Nanobody mutations at a basic site on a WYL domain protein

An arginine ringed by binder aspartates stands out in a loop of the target, a WYL domain-containing protein from Bacillaceae. The binder is a nanobody of 124 residues. All structures and binding effects here are computed, and none has been measured.

Target sequence: MNDLLRSMREQIPIDIIYVSNKNIFTKRRILVKSMGEQLIRAYCFNRKLYRTFKKEQILSTQLVYQSQRSS

Starting nanobody: QVQLVESGGGLVQAGGSLTLSCVASGRTFFLDVMGWFRQAPGKEREFVAAIDVGDGTTNYADSVKGRFTISRDDAKNTVYLQMNSLKPEETAVYYCAAGFNDDVDPSPSDYDYWGQGTQVTVSS

A model of the two together, with the target as the first chain:
């Protein structure tokens, strides 16, 4: 969960694995905009929309650093 | 954390019209979808219509397409169901539902919040 907070504070995109209520697993690239106790509101690059994710349904996180220095 | 309150139900003659309203209150900032379900006596709860809060995409049960219209007032956190050409078999308790959903889904399991329901009675 520290990665989600870092995504929000530093505006770094984060890849998550998310399980739906129907047990469908998806990889989402998101940019966290705000956090509640159990929920996050994020821009979802896959949907090009703001969406809400339940923290308990986020199975993994990986910050997307722009390693990205064009070399 | 989110409360949904339906209104606008009542008694109407077959062929008539009603508009239902659902007002969301509380922590509504997080909601992605709102919709309507109904349950007639002795039957299972069935999907009626839903609307995506983000892009306005709608979904309707086949039985109501062309007669019912779902709409939303963003400023009031209110969803409306305009019901035209009502049939007696549409007599039911109508429930507002809301959730955090990628799609406007007919499954009740994708909705986290539910209202108490409003009765619609269509007399012949």
């Amino acid at each position: 969960m520290n990665d989600l907070l870092r995504s929000m504070r530093e505006q770094i995109p984060i890849d998550i694995i998310y399980v739906s209520n129907k047990n469908i697993f998806t990889k989402r690239r998101i940019l966290v905009k705000s956090m509640g106790e159990q929920l996050i509101r994020a821009y979802c690059f896959n949907r090009k929309l703001y969406r809400t994710f339940k923290k308990e349904q986020i199975l993994s996180t990986q910050l997307v650093y722009q390693s990205q220095r064009s070399s | 954390q989110v409360q949904l309150v339906e209104s606008g139900g009542g008694l109407v003659q077959a062929g008539g019209s009603l508009t239902l309203s659902c007002v969301a209150s509380g922590r509504t900032f997080f909601l992605d979808v709102m919709g309507w379900f109904r349950q007639a006596p002795g039957k299972e709860r069935e999907f009626v219509a839903a609307i995506d809060v983000g892009d306005g995409t709608t979904n309707y049960a086949d039985s109501v397409k062309g007669r019912f219209t779902i709409s939303r007032d963003d400023a009031k956190n209110t969803v409306y169901l305009q019901m035209n050409s009502l049939k007696p078999e549409e007599t039911a308790v109508y429930y507002c539902a809301a959730g955090f959903n990628d799609d406007v889904d007919p499954s009740p399991s994708d909705y986290d919040y539910w209202g108490q329901g409003t009765q619609v009675t269509v007399s012949s």

That arginine is target R47, part of a basic surface that includes K22, R28, R41, R51 and K54, with L39, L49 and T52 offering places to pack. Numbering runs sequentially along each chain, without an antibody scheme. Each variant is made from the baseline, the best design so far, and all mutations are in the binder.

Variant 1 is D32E/S109G/D112S. In CDR1, D32 forms a salt bridge with target R41, rests against R51 and hydrogen-bonds to the T52 backbone. In CDR3, the S109 backbone bonds to target N21, and D112 pairs with target K54. Predicted affinity is much lower. No reliable pose emerges, so the loss cannot be traced to a particular contact.

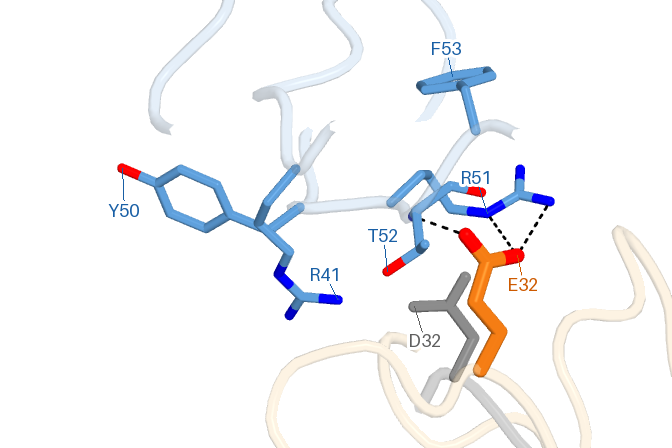
D32E near target R41, R51 and T52, with the old side chain gray, the new one orange and target residues blue. Throughout, dashed lines are the polar contacts of just the one model drawn; some don't hold up in repeat predictions, and the text doesn't count them.

Variant 2, S107D, changes a CDR3 serine with no lasting target contact. Predicted affinity is higher, and this becomes the baseline. D107 lies against target K22, while binder S109 loses its bond to target N21. Extra negative charge beside a lysine plausibly helps, even without a salt bridge.

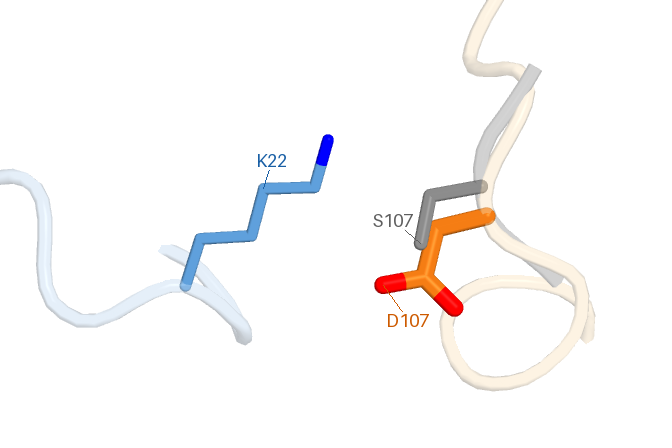
S107D beside target K22.

Variant 3 combines F30W/F100L/D110E. F30 in CDR1 touches target L39, I40, R41 and T52; in CDR3, F100 covers target L39, T52 and K54, and D110 pairs with target K22. All three are carried forward, as predicted affinity is higher. W30 additionally reaches target G36, L100 keeps the same partners, and E110 trades the salt bridge for hydrogen bonds to target S20 and the N21 and K22 backbone. Binder S109 and D112 also gain bonds to target N21. Broader packing or the new hydrogen bonds could be responsible.

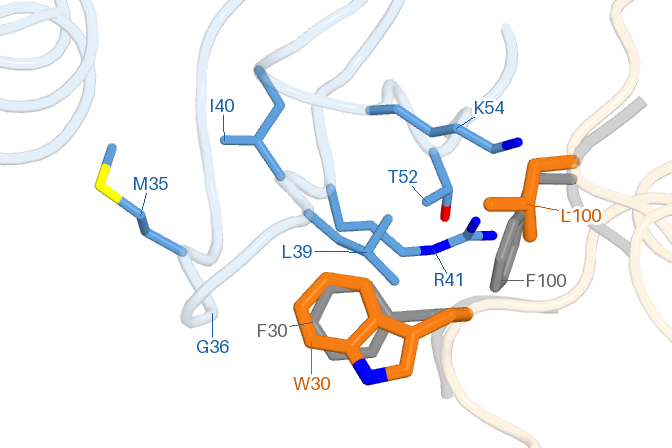
F30W and F100L with target G36, L39, R41, T52 and K54.

Variant 4, W30I/L100N/D102G, replaces both residues lying over target L39 and T52, along with the CDR3 aspartate that bridges target R28 and R47. The result is a far lower predicted affinity. The binder cannot be placed with confidence, perhaps because packing and charge pairing are reduced together.

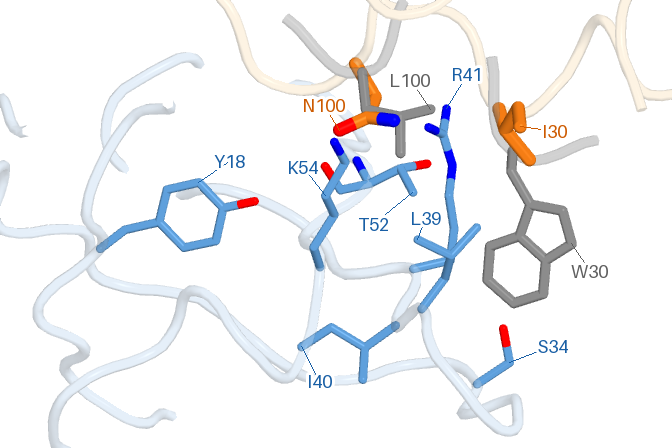
W30I and L100N near target L39, R41, T52 and K54.

Variant 5 makes D55R in CDR2, where the aspartate leans on target L49. Predicted affinity drops sharply. R55 keeps that contact and bonds to the backbone of target R47, but brings positive charge close to it, and binder D52 loses its salt bridge there. Repulsion is a likely contributor.

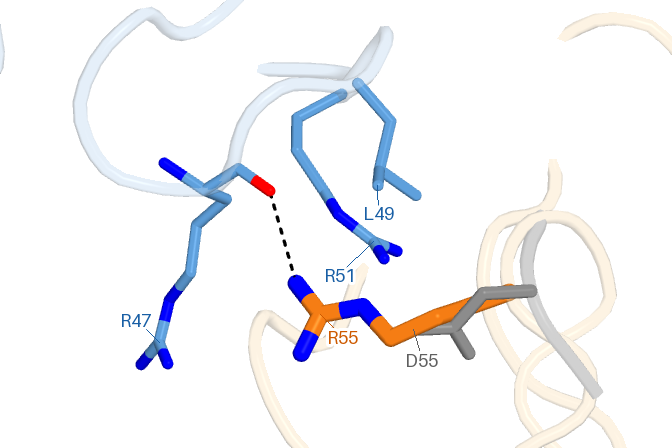
D55R among target R47, L49 and R51.

Variant 6, L100Y, alters the leucine over target L39, T52 and K54. Predicted affinity is about the same, so the baseline stands. The tyrosine keeps these partners, and binder W30 gains contacts with target S34, M35 and R41. Binder F29 and E110 lose contacts, which may offset the gain.

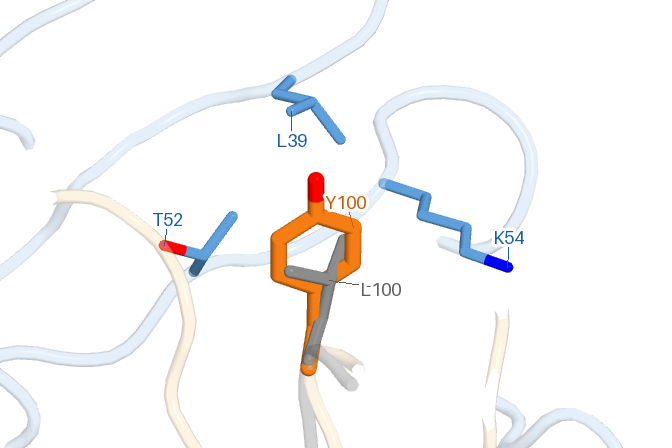
L100Y against target L39, T52 and K54.

Variant 7 is L31G/D32R/S109G. L31 only grazes target R41, D32 pairs with target R41 and R51, and the S109 backbone bonds to target N21. Predicted affinity comes out much lower, with no dependable pose. An arginine facing target arginines would probably be repelled, though the glycines may also loosen the loops.

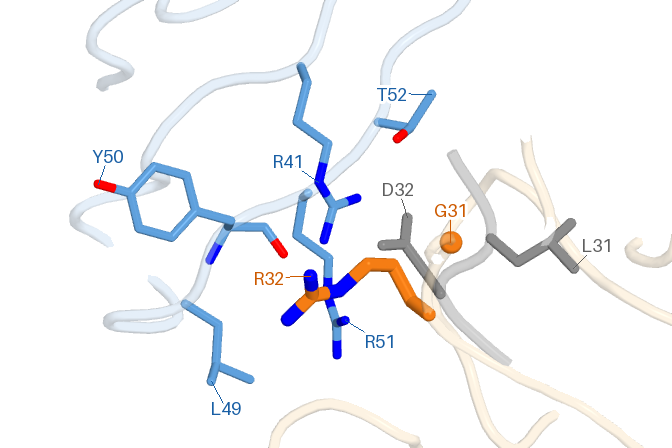
D32R and L31G laid onto the earlier design's pose, near target R41, R51 and T52.

Variant 8, L100I, swaps the leucine on target L39, T52 and K54 for its isomer. This lowers predicted affinity. I100 no longer touches target L39, suggesting that a side chain branched nearer the backbone fits this patch less well.

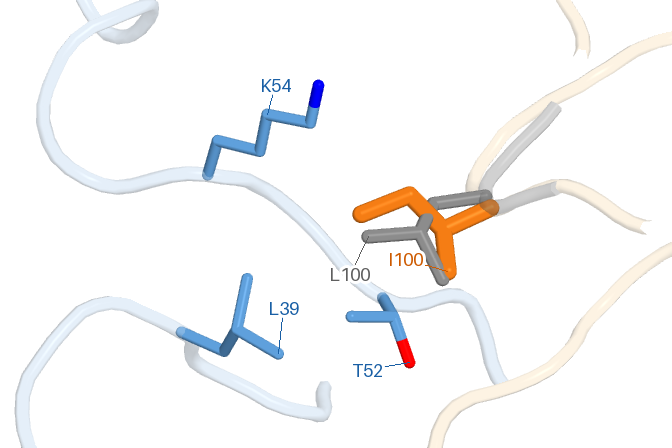
L100I with target L39, T52 and K54.

Variant 9 brings D55E/L100F/D102Y. D55 touches target L49, L100 covers the target L39 patch, and D102 pairs with target R28 and R47. Predicted affinity is lower. E55 gains a salt bridge to target R47, and F100 keeps the leucine's partners. Y102 lies against target R28, C44, R47 and R51 but cannot form salt bridges, a plausible cost that this combination does not isolate.

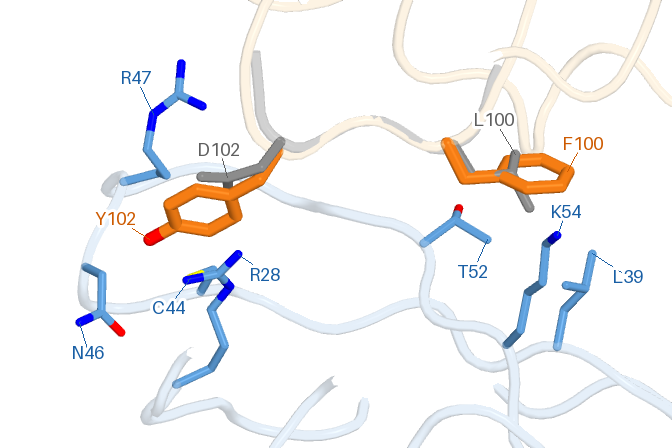
D102Y and L100F with target R28, L39, C44, R47 and T52.

Variant 10, N101A, trims a CDR3 residue that just brushes target R51. Predicted affinity is essentially unchanged, and the mutation is not kept. A101 sits against target Y18 and F53 and bonds through its backbone to target R28, R51 and T52, while binder L100 leaves target L39. The added contacts bring no evident net benefit.

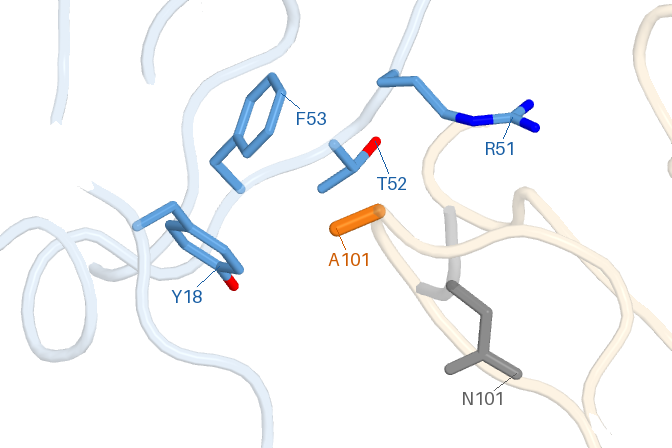
N101A near target Y18, R51, T52 and F53.

Variant 11 is D32W/D102E/D105K. D32 pairs with target R41 and R51, D102 with target R28 and R47, and D105 in CDR3 with target K22. Here predicted affinity is far lower, and the pose is uncertain. Added bulk and lost negative charge could both contribute.

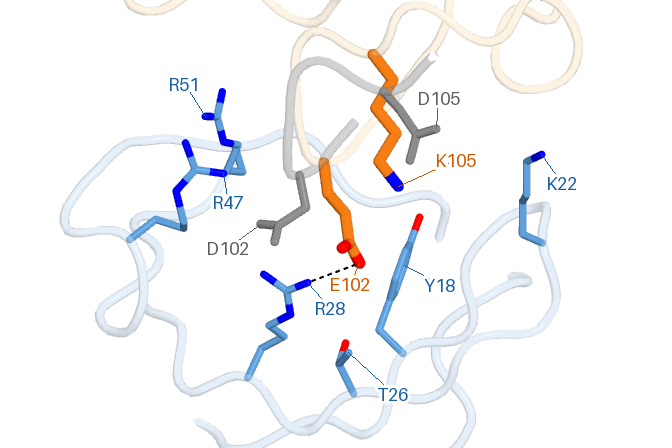
D102E and D105K near target K22, R28, R47 and R51.

Variant 12, D55Q, puts a neutral amide in place of the aspartate on target L49. A much lower predicted affinity follows, although Q55 keeps that contact and hydrogen-bonds to target R47. Taken with D55R, this suggests that a long side chain without negative charge suits this basic corner poorly.

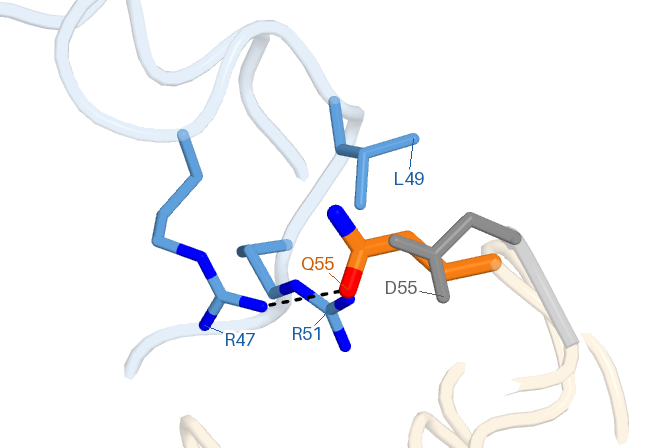
D55Q among target R47, L49 and R51.

Variant 13 combines F29E/V53L/L100Y. F29 in CDR1 rests on target R41, V53 in CDR2 has no persistent contact, and L100 covers target L39, T52 and K54. Predicted affinity is higher, making this the baseline. E29 scarcely meets target R41, L53 makes no steady contact, and Y100 keeps the same partners. Binder W30 gains and E110 loses contacts as in variant 6. Since L100Y alone was neutral, F29E or V53L probably matters, but the contacts do not show how.

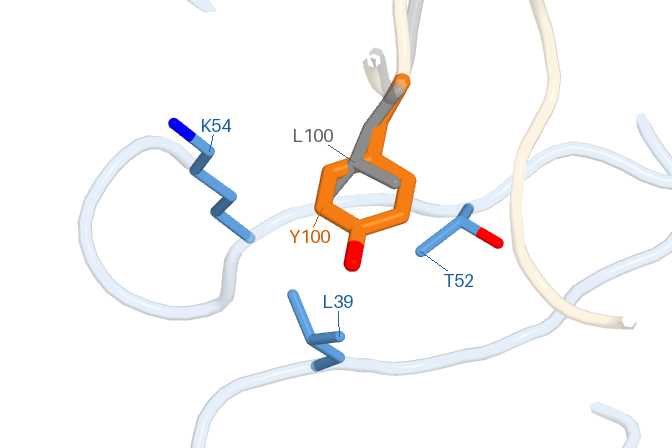
L100Y over target L39, T52 and K54.

Variant 14 makes N101A/E110D/D112A. The N101 backbone bonds to target R51, E110 engages target S20, N21 and K22, and D112 holds target N21 and K54. Predicted affinity falls. A101 keeps its bond, but D110 bonds only to target N21, A112 loses contact, and binder Y100 leaves target K54. N101A was neutral earlier, which points toward the changes at 110 and 112.

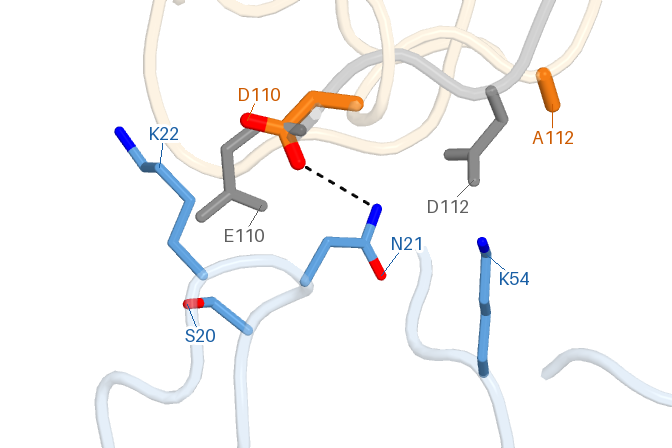
E110D and D112A with target S20, N21, K22 and K54.

Variant 15 is W30S/D55S/D102A. W30 spans target S34, M35, L39, I40, R41 and T52; D55 now pairs with target R47, and D102 with target R28 and R47. The combination gives lower predicted affinity. S30 retains only target T52, S55 only target L49, and A102 has no steady partner. Binder D52 also loses target R47. Lost packing and salt bridges probably outweigh new contacts made by binder N101.

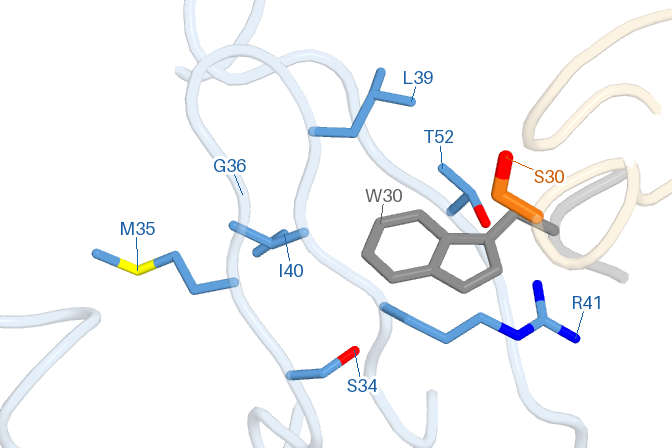
W30S near target S34, M35, L39, I40, R41 and T52.

Variant 16, T57S, removes a methyl group from a CDR2 residue with no stable target contact. Predicted affinity holds level, and the baseline stays. The serine also has no regular partner, consistent with a position outside the interface.

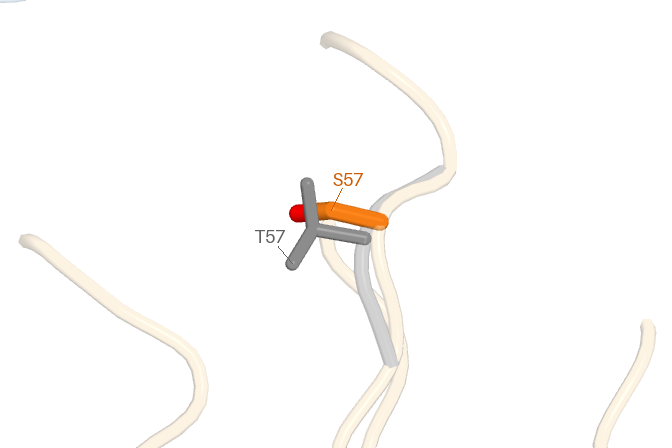
T57S, with no target residue close enough to draw.

Variant 17 is D52E/D105K/E110L. D52 in CDR2 bridges target R47 and R51, D105 pairs with target K22, and E110 bonds to target S20 and N21. Predicted affinity is lower. E52 touches target L49 but bridges only R51, K105 disengages, and L110 merely rests on target K22. Binder D107 picks up a salt bridge to that lysine, apparently too little to replace the lost polar contacts.

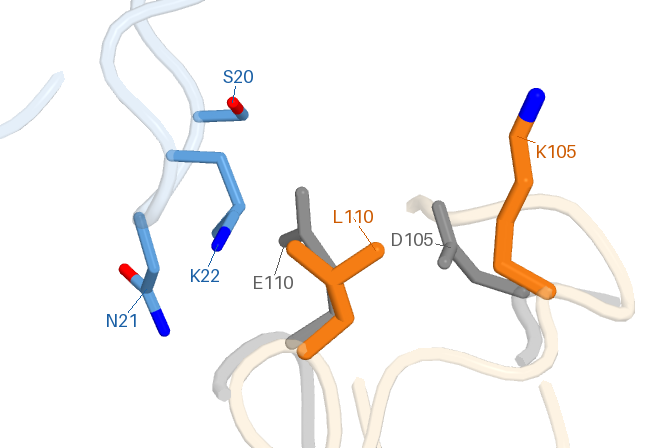
E110L and D105K beside target S20, N21 and K22.

The best design overall is variant 13, which carries F29E/F30W/V53L/F100Y/S107D/D110E relative to the start. Its predicted affinity is much higher than the starting nanobody's, and its interface is modelled with confidence.

Final nanobody: QVQLVESGGGLVQAGGSLTLSCVASGRTEWLDVMGWFRQAPGKEREFVAAIDLGDGTTNYADSVKGRFTISRDDAKNTVYLQMNSLKPEETAVYYCAAGYNDDVDPDPSEYDYWGQGTQVTVSS

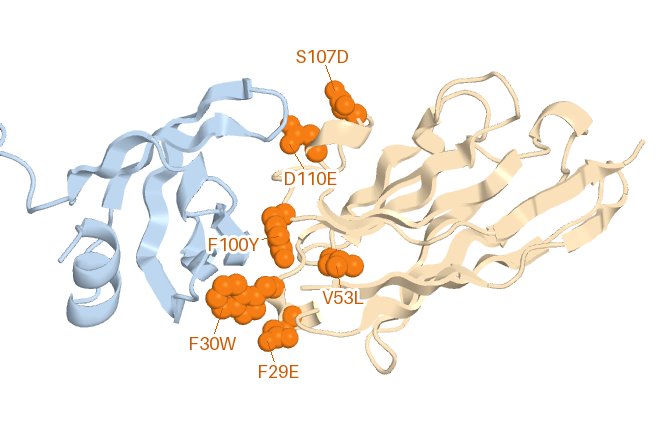
The final complex, with the target pale blue, the binder pale orange and side chains that differ from the start as orange spheres.

The predictions favor an acidic binder with well-placed packing residues. Binder aspartates at 52, 55 and 102 surround target R47 and reach R28 and R51, while binder D32, D105 and D112 pair with target R41, K22 and K54, respectively. Single mutations support aspartate at 55 and at 107; the evidence for the other acids comes from combinations, including that for glutamate at 110 against target S20 to K22.

For packing, the favored design has tryptophan at 30, spread over target L39 to R41 and their neighbors, and position 100 does about equally well with leucine or tyrosine over target L39, T52 and K54. The predictions argue against isoleucine at 100, arginine or glutamine at 55, and combinations that shrink W30 or neutralize or reverse the acids facing this basic surface.